# Side-chain changes in a minibinder against an HNH nuclease domain-containing protein

The target is an HNH nuclease domain-containing protein from Alphaproteobacteria.

Target sequence: MGDTEAERAQKVRIGQDRFRVAVMDYWNRTCPFTGVVEPQLLRASHIIPWADCESDQERLNVHNGLLLSSLWDAAFDSGLVTFDDLGNAIASPSLGKSARLALALEKAPPLQLVDEQRSRLAWHRSEIWVAD

Starting minibinder: GSLSPYERMMAFLEEKMEEYEEEGNEEHYEAYKEVYELLEENEEESIRVAEMLVEGGPNADYEAVFDYMEENGADLARYALLQVLADALN

Here is the predicted structure of the unmutated complex.
Amino acid sequence: MGDTEAERAQKVRIGQDRFRVAVMDYWNRTCPFTGVVEPQLLRASHIIPWADCESDQERLNVHNGLLLSSLWDAAFDSGLVTFDDLGNAIASPSLGKSARLALALEKAPPLQLVDEQRSRLAWHRSEIWVAD
Amino acid sequence: GSLSPYERMMAFLEEKMEEYEEEGNEEHYEAYKEVYELLEENEEESIRVAEMLVEGGPNADYEAVFDYMEENGADLARYALLQVLADALN
């Protein structure tokens, strides 16, 4: 027997809140690209989106998260930016000049990755990133 | 002697709670407190979890840890904080 709809929704919200706390600490409460530290401007971004995860273990896996400022989060989540195995940002051909400048893509340092993040980013490059 | 994996895990959580209490960060404080209380209330299972995390080091098998916790009724919503803890233990 499953939980009621309200109880299930509360468990999801609690899990998302805890995921955010963990991702914040994992990335030292700082966006690696902008140096932004204000929590209001930081997002715990899922590499494999919440809806595409096959299990709650994956949804709550800290290696399925990046800590990104709001603009970087939006660019990554929409597939306008992804990352290679060395952590270098890859811009979609669809990402216009103004957005590239706003993200400071030419100066973006590589992410420091572990293998669990690399495998998830390979999925993101394959399934989310906008190649055209 | 040295602290057991479980003792290191609990000491780390206490340190994080103290850090966030001093900063006045109630949200993070409560998140770590909830994990601490969960692990303390489930000591036998949590000893095994801590051992799995330390034995694996940087390459800990988080899928096996999550499977163990799920099989023993642990609250999955707190797993992300346990992974941060695992990184701190190694």
């Amino acid at each position: 027997m499953g939980d009621t709809e309200a109880e299930r929704a509360q468990k999801v919200r609690i899990g998302q809140d805890r995921f955010r706390v963990a991702v914040m600490d994992y990335w030292n409460r700082t966006c690696p690209f902008t140096g932004v530290v204000e929590p209001q401007l930081l997002r715990a971004s899922h590499i494999i989106p919440w809806a595409d995860c096959e299990s709650d273990q994956e949804r709550l896996n800290v290696h399925n998260g990046l800590l990104l400022s709001s603009l970087w989060d939006a660019a990554f989540d929409s597939g306008l930016v992804t990352f290679d195995d060395l952590g270098n940002a890859i811009a979609s051909p669809s990402l216009g000049k103004s957005a590239r400048l706003a993200l400071a893509l030419e100066k973006a340092p590589p992410l420091q990755l572990v293998d669990e993040q690399r495998s998830r980013l390979a999925w993101h490059r394959s399934e989310i990133w906008v190649a055209d | 002697g040295s602290l057991s994996p479980y003792e290191r895990m609990m000491a780390f959580l206490e340190e994080k709670m103290e850090e966030y209490e001093e900063e006045g960060n109630e949200e993070h404080y409560e998140a770590y407190k909830e994990v601490y209380e969960l692990l303390e209330e489930n000591e036998e299972e949590s000893i095994r979890v801590a051992e799995m995390l330390v034995e694996g080091g940087p390459n800990a098998d988080y899928e096996a840890v999550f499977d163990y916790m799920e099989e023993n009724g642990a609250d999955l919503a707190r797993y992300a904080l346990l992974q941060v803890l695992a990184d701190a233990l190694n």

Nothing here was tested at the bench: all structures and effects on binding are computed predictions.

## A31V/V84A/D87R

With A31V/V84A/D87R, predicted binding is weaker than for the starting design, which remains the reference. In that design, binder Ala31 lies against the target's Arg18 and Val21, Val84 against its Ala22, and Asp87 against its Tyr26. The variant cannot be placed reliably, so which contact suffers is unclear.

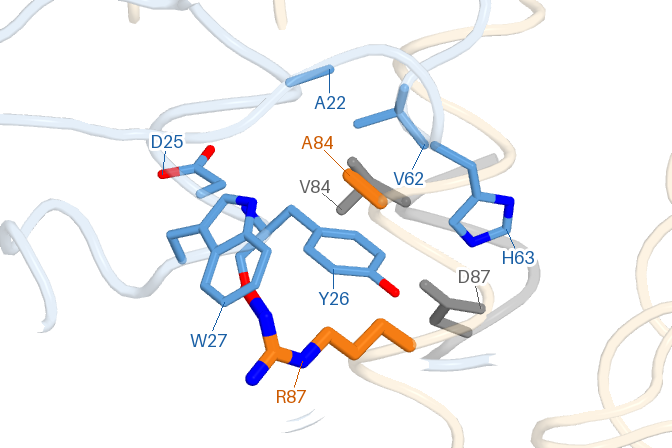
D87R and V84A near target Ala22 and Tyr26, with old side chains gray, new ones orange and target residues blue. Dashes in these pictures mark polar contacts in a single prediction; some don't hold up in repeat predictions, and the text doesn't count them.

## L13S/L76I/L81F

L13S/L76I/L81F gives a predicted gain and becomes the reference. Binder Ile76 rests on the target's Leu60, which the leucine only grazed. In helix 5, Phe81 keeps the contacts with target Val21 and Ala22 and extends to Arg18. Fuller coverage of this largely nonpolar patch may help, while position 13 stays off the interface.

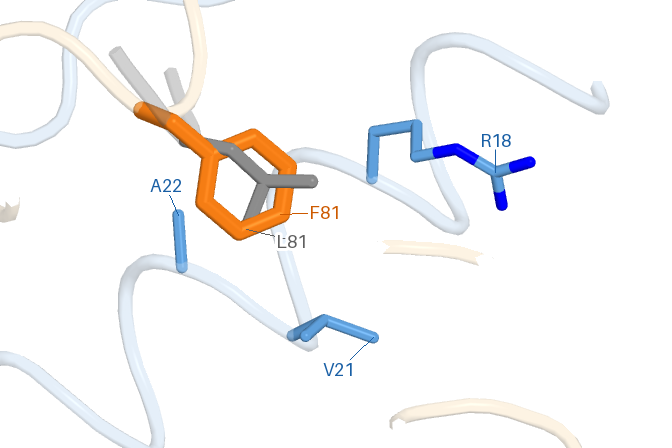
L81F with target Arg18, Val21 and Ala22.

## K16S/F66P/A80G

K16S/F66P/A80G comes out behind in the prediction. Binder Ser16 loses the lysine's salt bridge to target Asp25, Pro66 keeps target Gln57 but loses Asn61, and Gly80 gives up the alanine's contact with target Arg18. Proline and glycine are also poor helix formers, so helices 4 and 5 may be less stable.

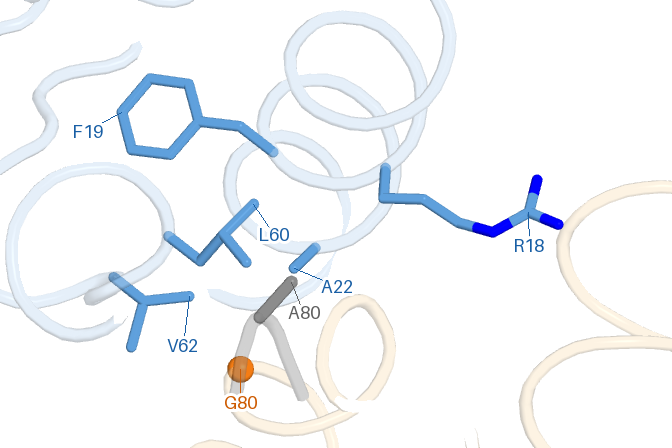
A80G with target Arg18, Phe19, Ala22, Leu60 and Val62.

## Y62Q/A77D

Y62Q/A77D brings a large predicted loss, with no dependable model of the complex. In the reference, binder Tyr62 leans on the target's His63, and loop residue Ala77 just brushes its Arg18. Losing the aromatic ring could be costly, as could placing a charge where it must shed water.

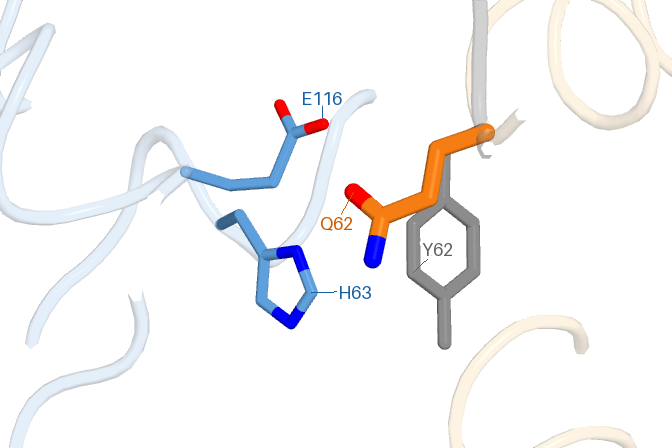
Y62Q near target His63 and Glu116, with the variant laid onto the earlier design's pose.

## H28G/I76P

H28G/I76P is predicted to strengthen binding and is carried forward. Both side chains do less than before: binder Gly28 scarcely reaches target Val21, and Pro76 loosens the contact with target Leu60, although binder Ala80 now meets that leucine. The contacts hardly explain the gain; proline may favor a useful shape in the loop before helix 5.

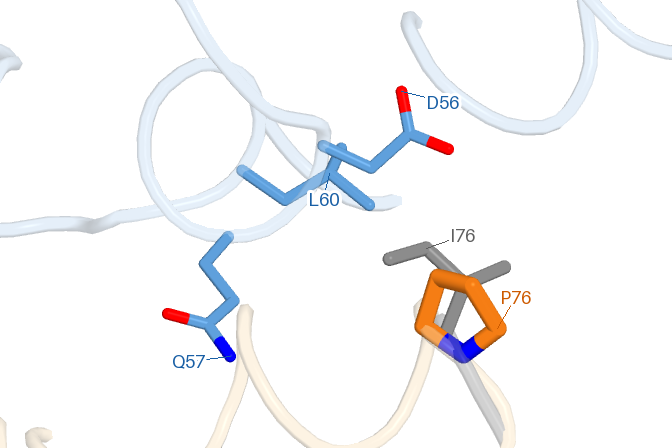
I76P with target Asp56, Gln57 and Leu60.

## G28A/F81V

G28A/F81V is superior by the score and takes over as the reference. Binder Ala28 restores contact with target Val21 and should suit helix 2 better than glycine. Val81 lets go of target Arg18 but holds Val21 and Ala22, so an aromatic ring appears unnecessary there. Binder Arg78 also picks up target Ile14.

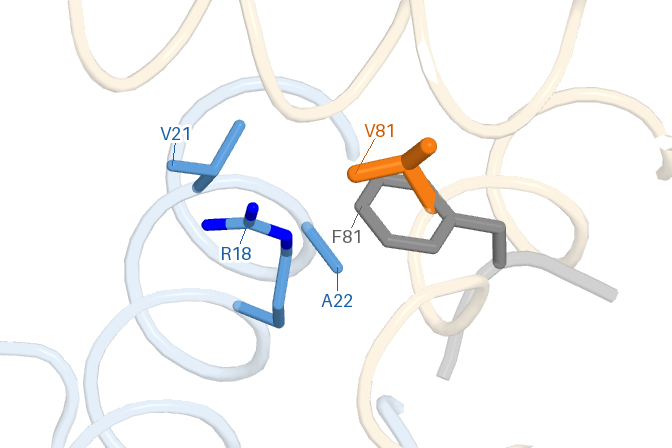
F81V with target Arg18, Val21 and Ala22.

## F66A/V84A/D87E

Predicted binding is much weaker with F66A/V84A/D87E. Binder Ala66 still touches target Gln57, but Ala84 largely vacates the valine's place against target Ala22 and Asp25. Glu87 moves from the target's Tyr26 to its Val62 and His63, both of which binder Tyr62 loses. Shrinking two hydrophobic side chains probably leaves the interface underfilled.

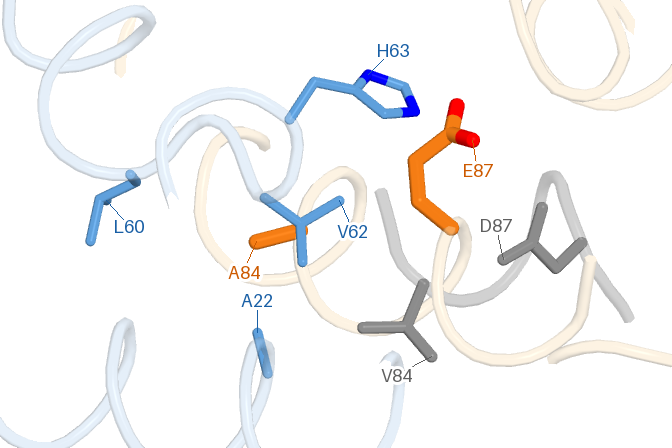
V84A and D87E near target Ala22, Val62 and His63, with the old binder laid onto the new pose.

## A28L/R78F/Q83T

A28L/R78F/Q83T falls far behind in the prediction, and its placement is uncertain. In the reference, binder Ala28 touches target Val21, Arg78 lies by target Ile14 and Arg18, and Gln83 hydrogen-bonds to the backbone of target Leu60 and Val62. Threonine is probably too short to make those bonds, though the other changes may contribute.

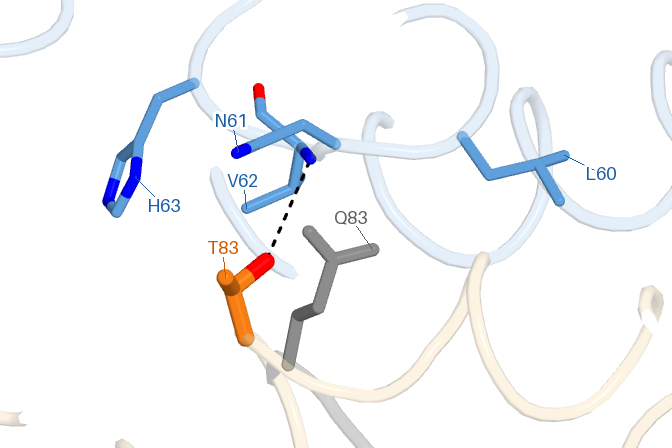
Q83T with target Leu60, Asn61, Val62 and His63.

## E27D/A31G/D67E

For E27D/A31G/D67E, the predicted loss is large. Binder Asp27 stays near the like charge of target Asp17 and gains a backbone hydrogen bond to Arg18, while Gly31 nearly loses contact with that arginine. In helix 4, Glu67 drops the aspartate's hydrogen bond to target Gln57, suggesting that length matters as well as charge.

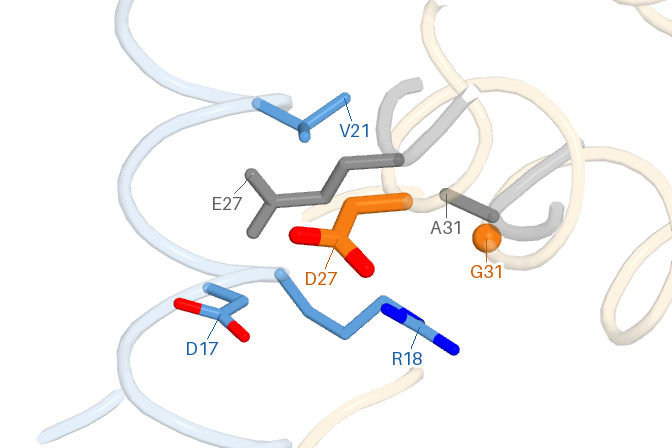
E27D and A31G with target Asp17, Arg18 and Val21.

## M10K/Y20L/Q83S

M10K/Y20L/Q83S is predicted to weaken binding considerably. Binder Tyr20 hydrogen-bonds to target Asp25 and lies along Arg29; leucine, lacking both ring and hydroxyl, does neither. Ser83 still touches target Val62 but loses the glutamine's bonds to the target backbone. Position 10 makes no lasting contact either way, so the lost hydrogen bonds are the likelier cause.

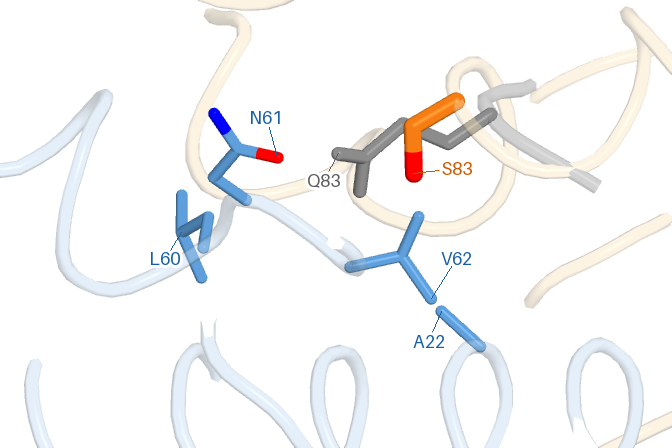
Q83S with target Ala22, Leu60, Asn61 and Val62.

## Y62R/F66Y/E70D

Y62R/F66Y/E70D is inferior to the reference by the score. Binder Arg62 only skims target His63, where the tyrosine covered Asn61, Val62 and His63. Tyr66 loses the phenylalanine's contact with target Gln57, although Asp70 preserves a hydrogen bond to it. The loss plausibly comes from helix 4 losing its aromatic contacts.

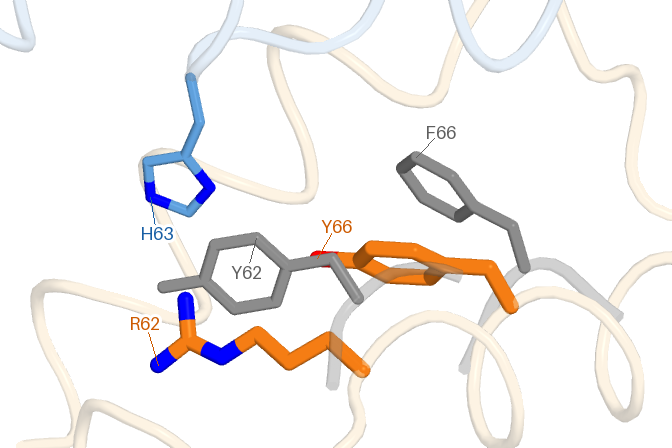
Y62R and F66Y near target His63, with the old binder laid onto the new pose.

## A28H/S46M/V81L

A28H/S46M/V81L comes out ahead in the prediction and is the new reference. Two starting residues return: binder His28 reaches target Met24 as well as Val21, and Leu81 adds target Arg18 to Val21 and Ala22. Met46 has no steady target contact. Broader packing may help, but earlier gains accompanied smaller residues at both sites, so size alone is no explanation.

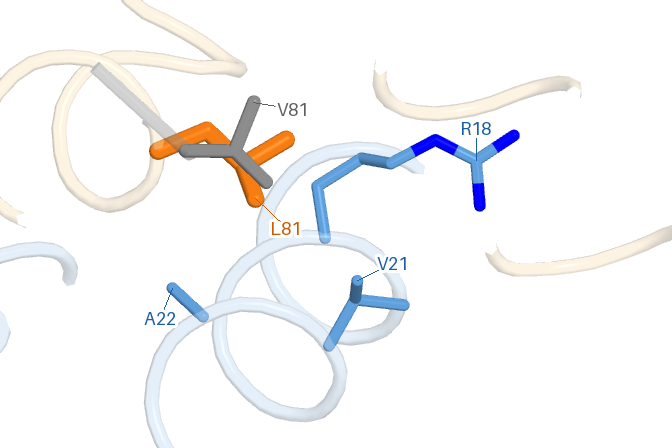
V81L with target Arg18, Val21 and Ala22.

## E34A/R78F/V84Y

E34A/R78F/V84Y leaves predicted binding about level, and the reference stands. Binder Ala34 gives up a salt bridge to target Arg18, while Phe78 keeps contact with that arginine without the like-charge repulsion, so these effects may cancel. Tyr84 trades target Ala22 for Asp25 and retains Tyr26, suggesting room for a larger side chain.

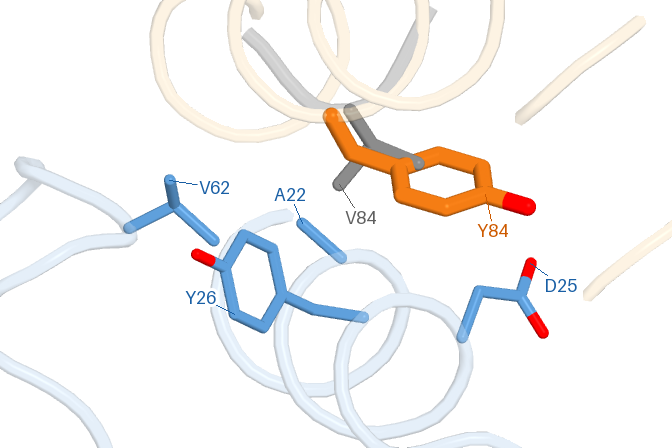
V84Y with target Ala22, Asp25, Tyr26 and Val62.

## E19D/E63P/Y79F

A predicted gain makes E19D/E63P/Y79F the reference. Each change reduces direct contact: binder Asp19 loses a marginal touch on target Arg29, Pro63 eases away from target Gln57, and Phe79 leaves target Asn61 and just grazes Leu60. However, binder Ala80 gains a backbone-to-backbone hydrogen bond with Leu60, which may reflect better seating of helix 5.

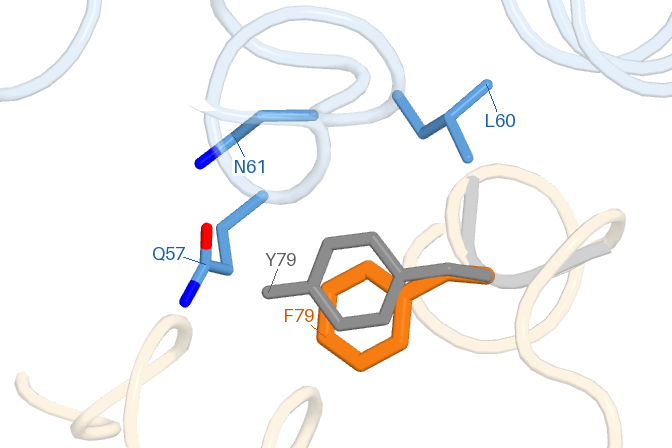
Y79F with target Gln57, Leu60 and Asn61.

## E30Y/A31D/F66T

With E30Y/A31D/F66T, predicted binding is far weaker. Binder Asp31 forms a salt bridge with target Arg18 but loses the alanine's contact with Val21. Thr66 hydrogen-bonds to target Gln57 but abandons Asp56 and Leu60, and Tyr30 finds no stable partner. The new polar bonds apparently cannot repay the lost nonpolar packing.

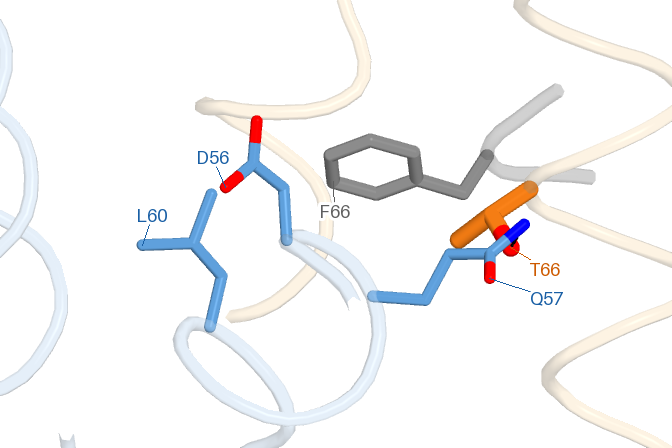
F66T with target Asp56, Gln57 and Leu60.

## F66W/A80L/Q83K

F66W/A80L/Q83K also produces a large predicted loss. Binder Trp66 meets the same target residues as phenylalanine. Leu80 touches target Arg18, Phe19 and Leu60 but loses the backbone hydrogen bond, and Lys83 forfeits the glutamine's bonds to target Asn61 and Val62. The bulkier leucine may hold helix 5 away from this target loop.

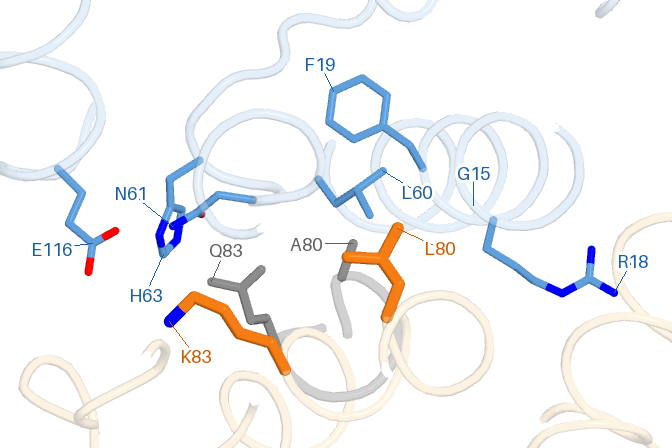
A80L and Q83K with target Arg18, Phe19, Leu60, Asn61 and His63.

## P76Y/A77Y/F79M

P76Y/A77Y/F79M is predicted to weaken binding. Binder Tyr76 settles against target Asp56 and Leu60, and Tyr77 hydrogen-bonds to target Arg8 while touching Lys11, Val12, Gly15 and Leu60; proline and alanine made only glancing contacts. Met79, like phenylalanine, hardly reaches target Leu60. The added contacts do not explain the loss, which may reflect strain in the binder loop.

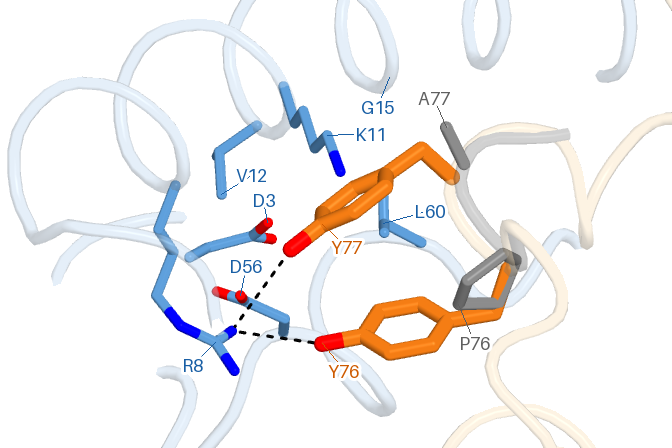
A77Y and P76Y with target Arg8, Lys11, Val12, Gly15, Asp56 and Leu60.

## The resulting design and what the target favors

The best design is the E19D/E63P/Y79F variant, which carries L13S/E19D/S46M/E63P/L76P/Y79F relative to the start. Its predicted binding is much stronger than the starting design's, and its interface is modelled with confidence.

Final minibinder: GSLSPYERMMAFSEEKMEDYEEEGNEEHYEAYKEVYELLEENEEEMIRVAEMLVEGGPNADYPAVFDYMEENGADPARFALLQVLADALN

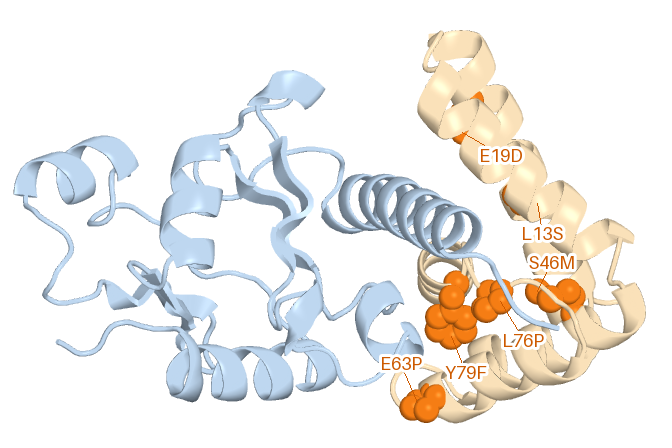
The whole final complex, with the target pale blue, the binder pale orange and side chains that differ from the start as orange spheres.

Because changes always came in groups, preferences at single positions are inferences. Over the target's Arg18, Val21 and Ala22, the predictions favor alanine at binder position 31, a hydrophobic residue at 81 (leucine, valine and phenylalanine all appear in gains), and valine or something larger at 84. Binder position 28 accepts histidine, alanine or glycine. Alongside, binder Tyr20 and Tyr32 hydrogen-bond to target Asp25, and Glu23 pairs with target Arg29.

Along the target's stretch from Asp56 to His63, the predictions favor binder Tyr62 and Phe66 for aromatic packing, Asp67 for a hydrogen bond to target Gln57, a compact Ala80 that allows close backbone approach, and Gln83 to bond with target Asn61 and Val62. Every variant replacing one of these five fares worse.

The predictions argue against shortening the hydrogen-bonding side chains at binder positions 20 and 83, trading nonpolar packing for polar groups at 31 and 66, and crowding the loop at 76 and 77, where proline and alanine serve well.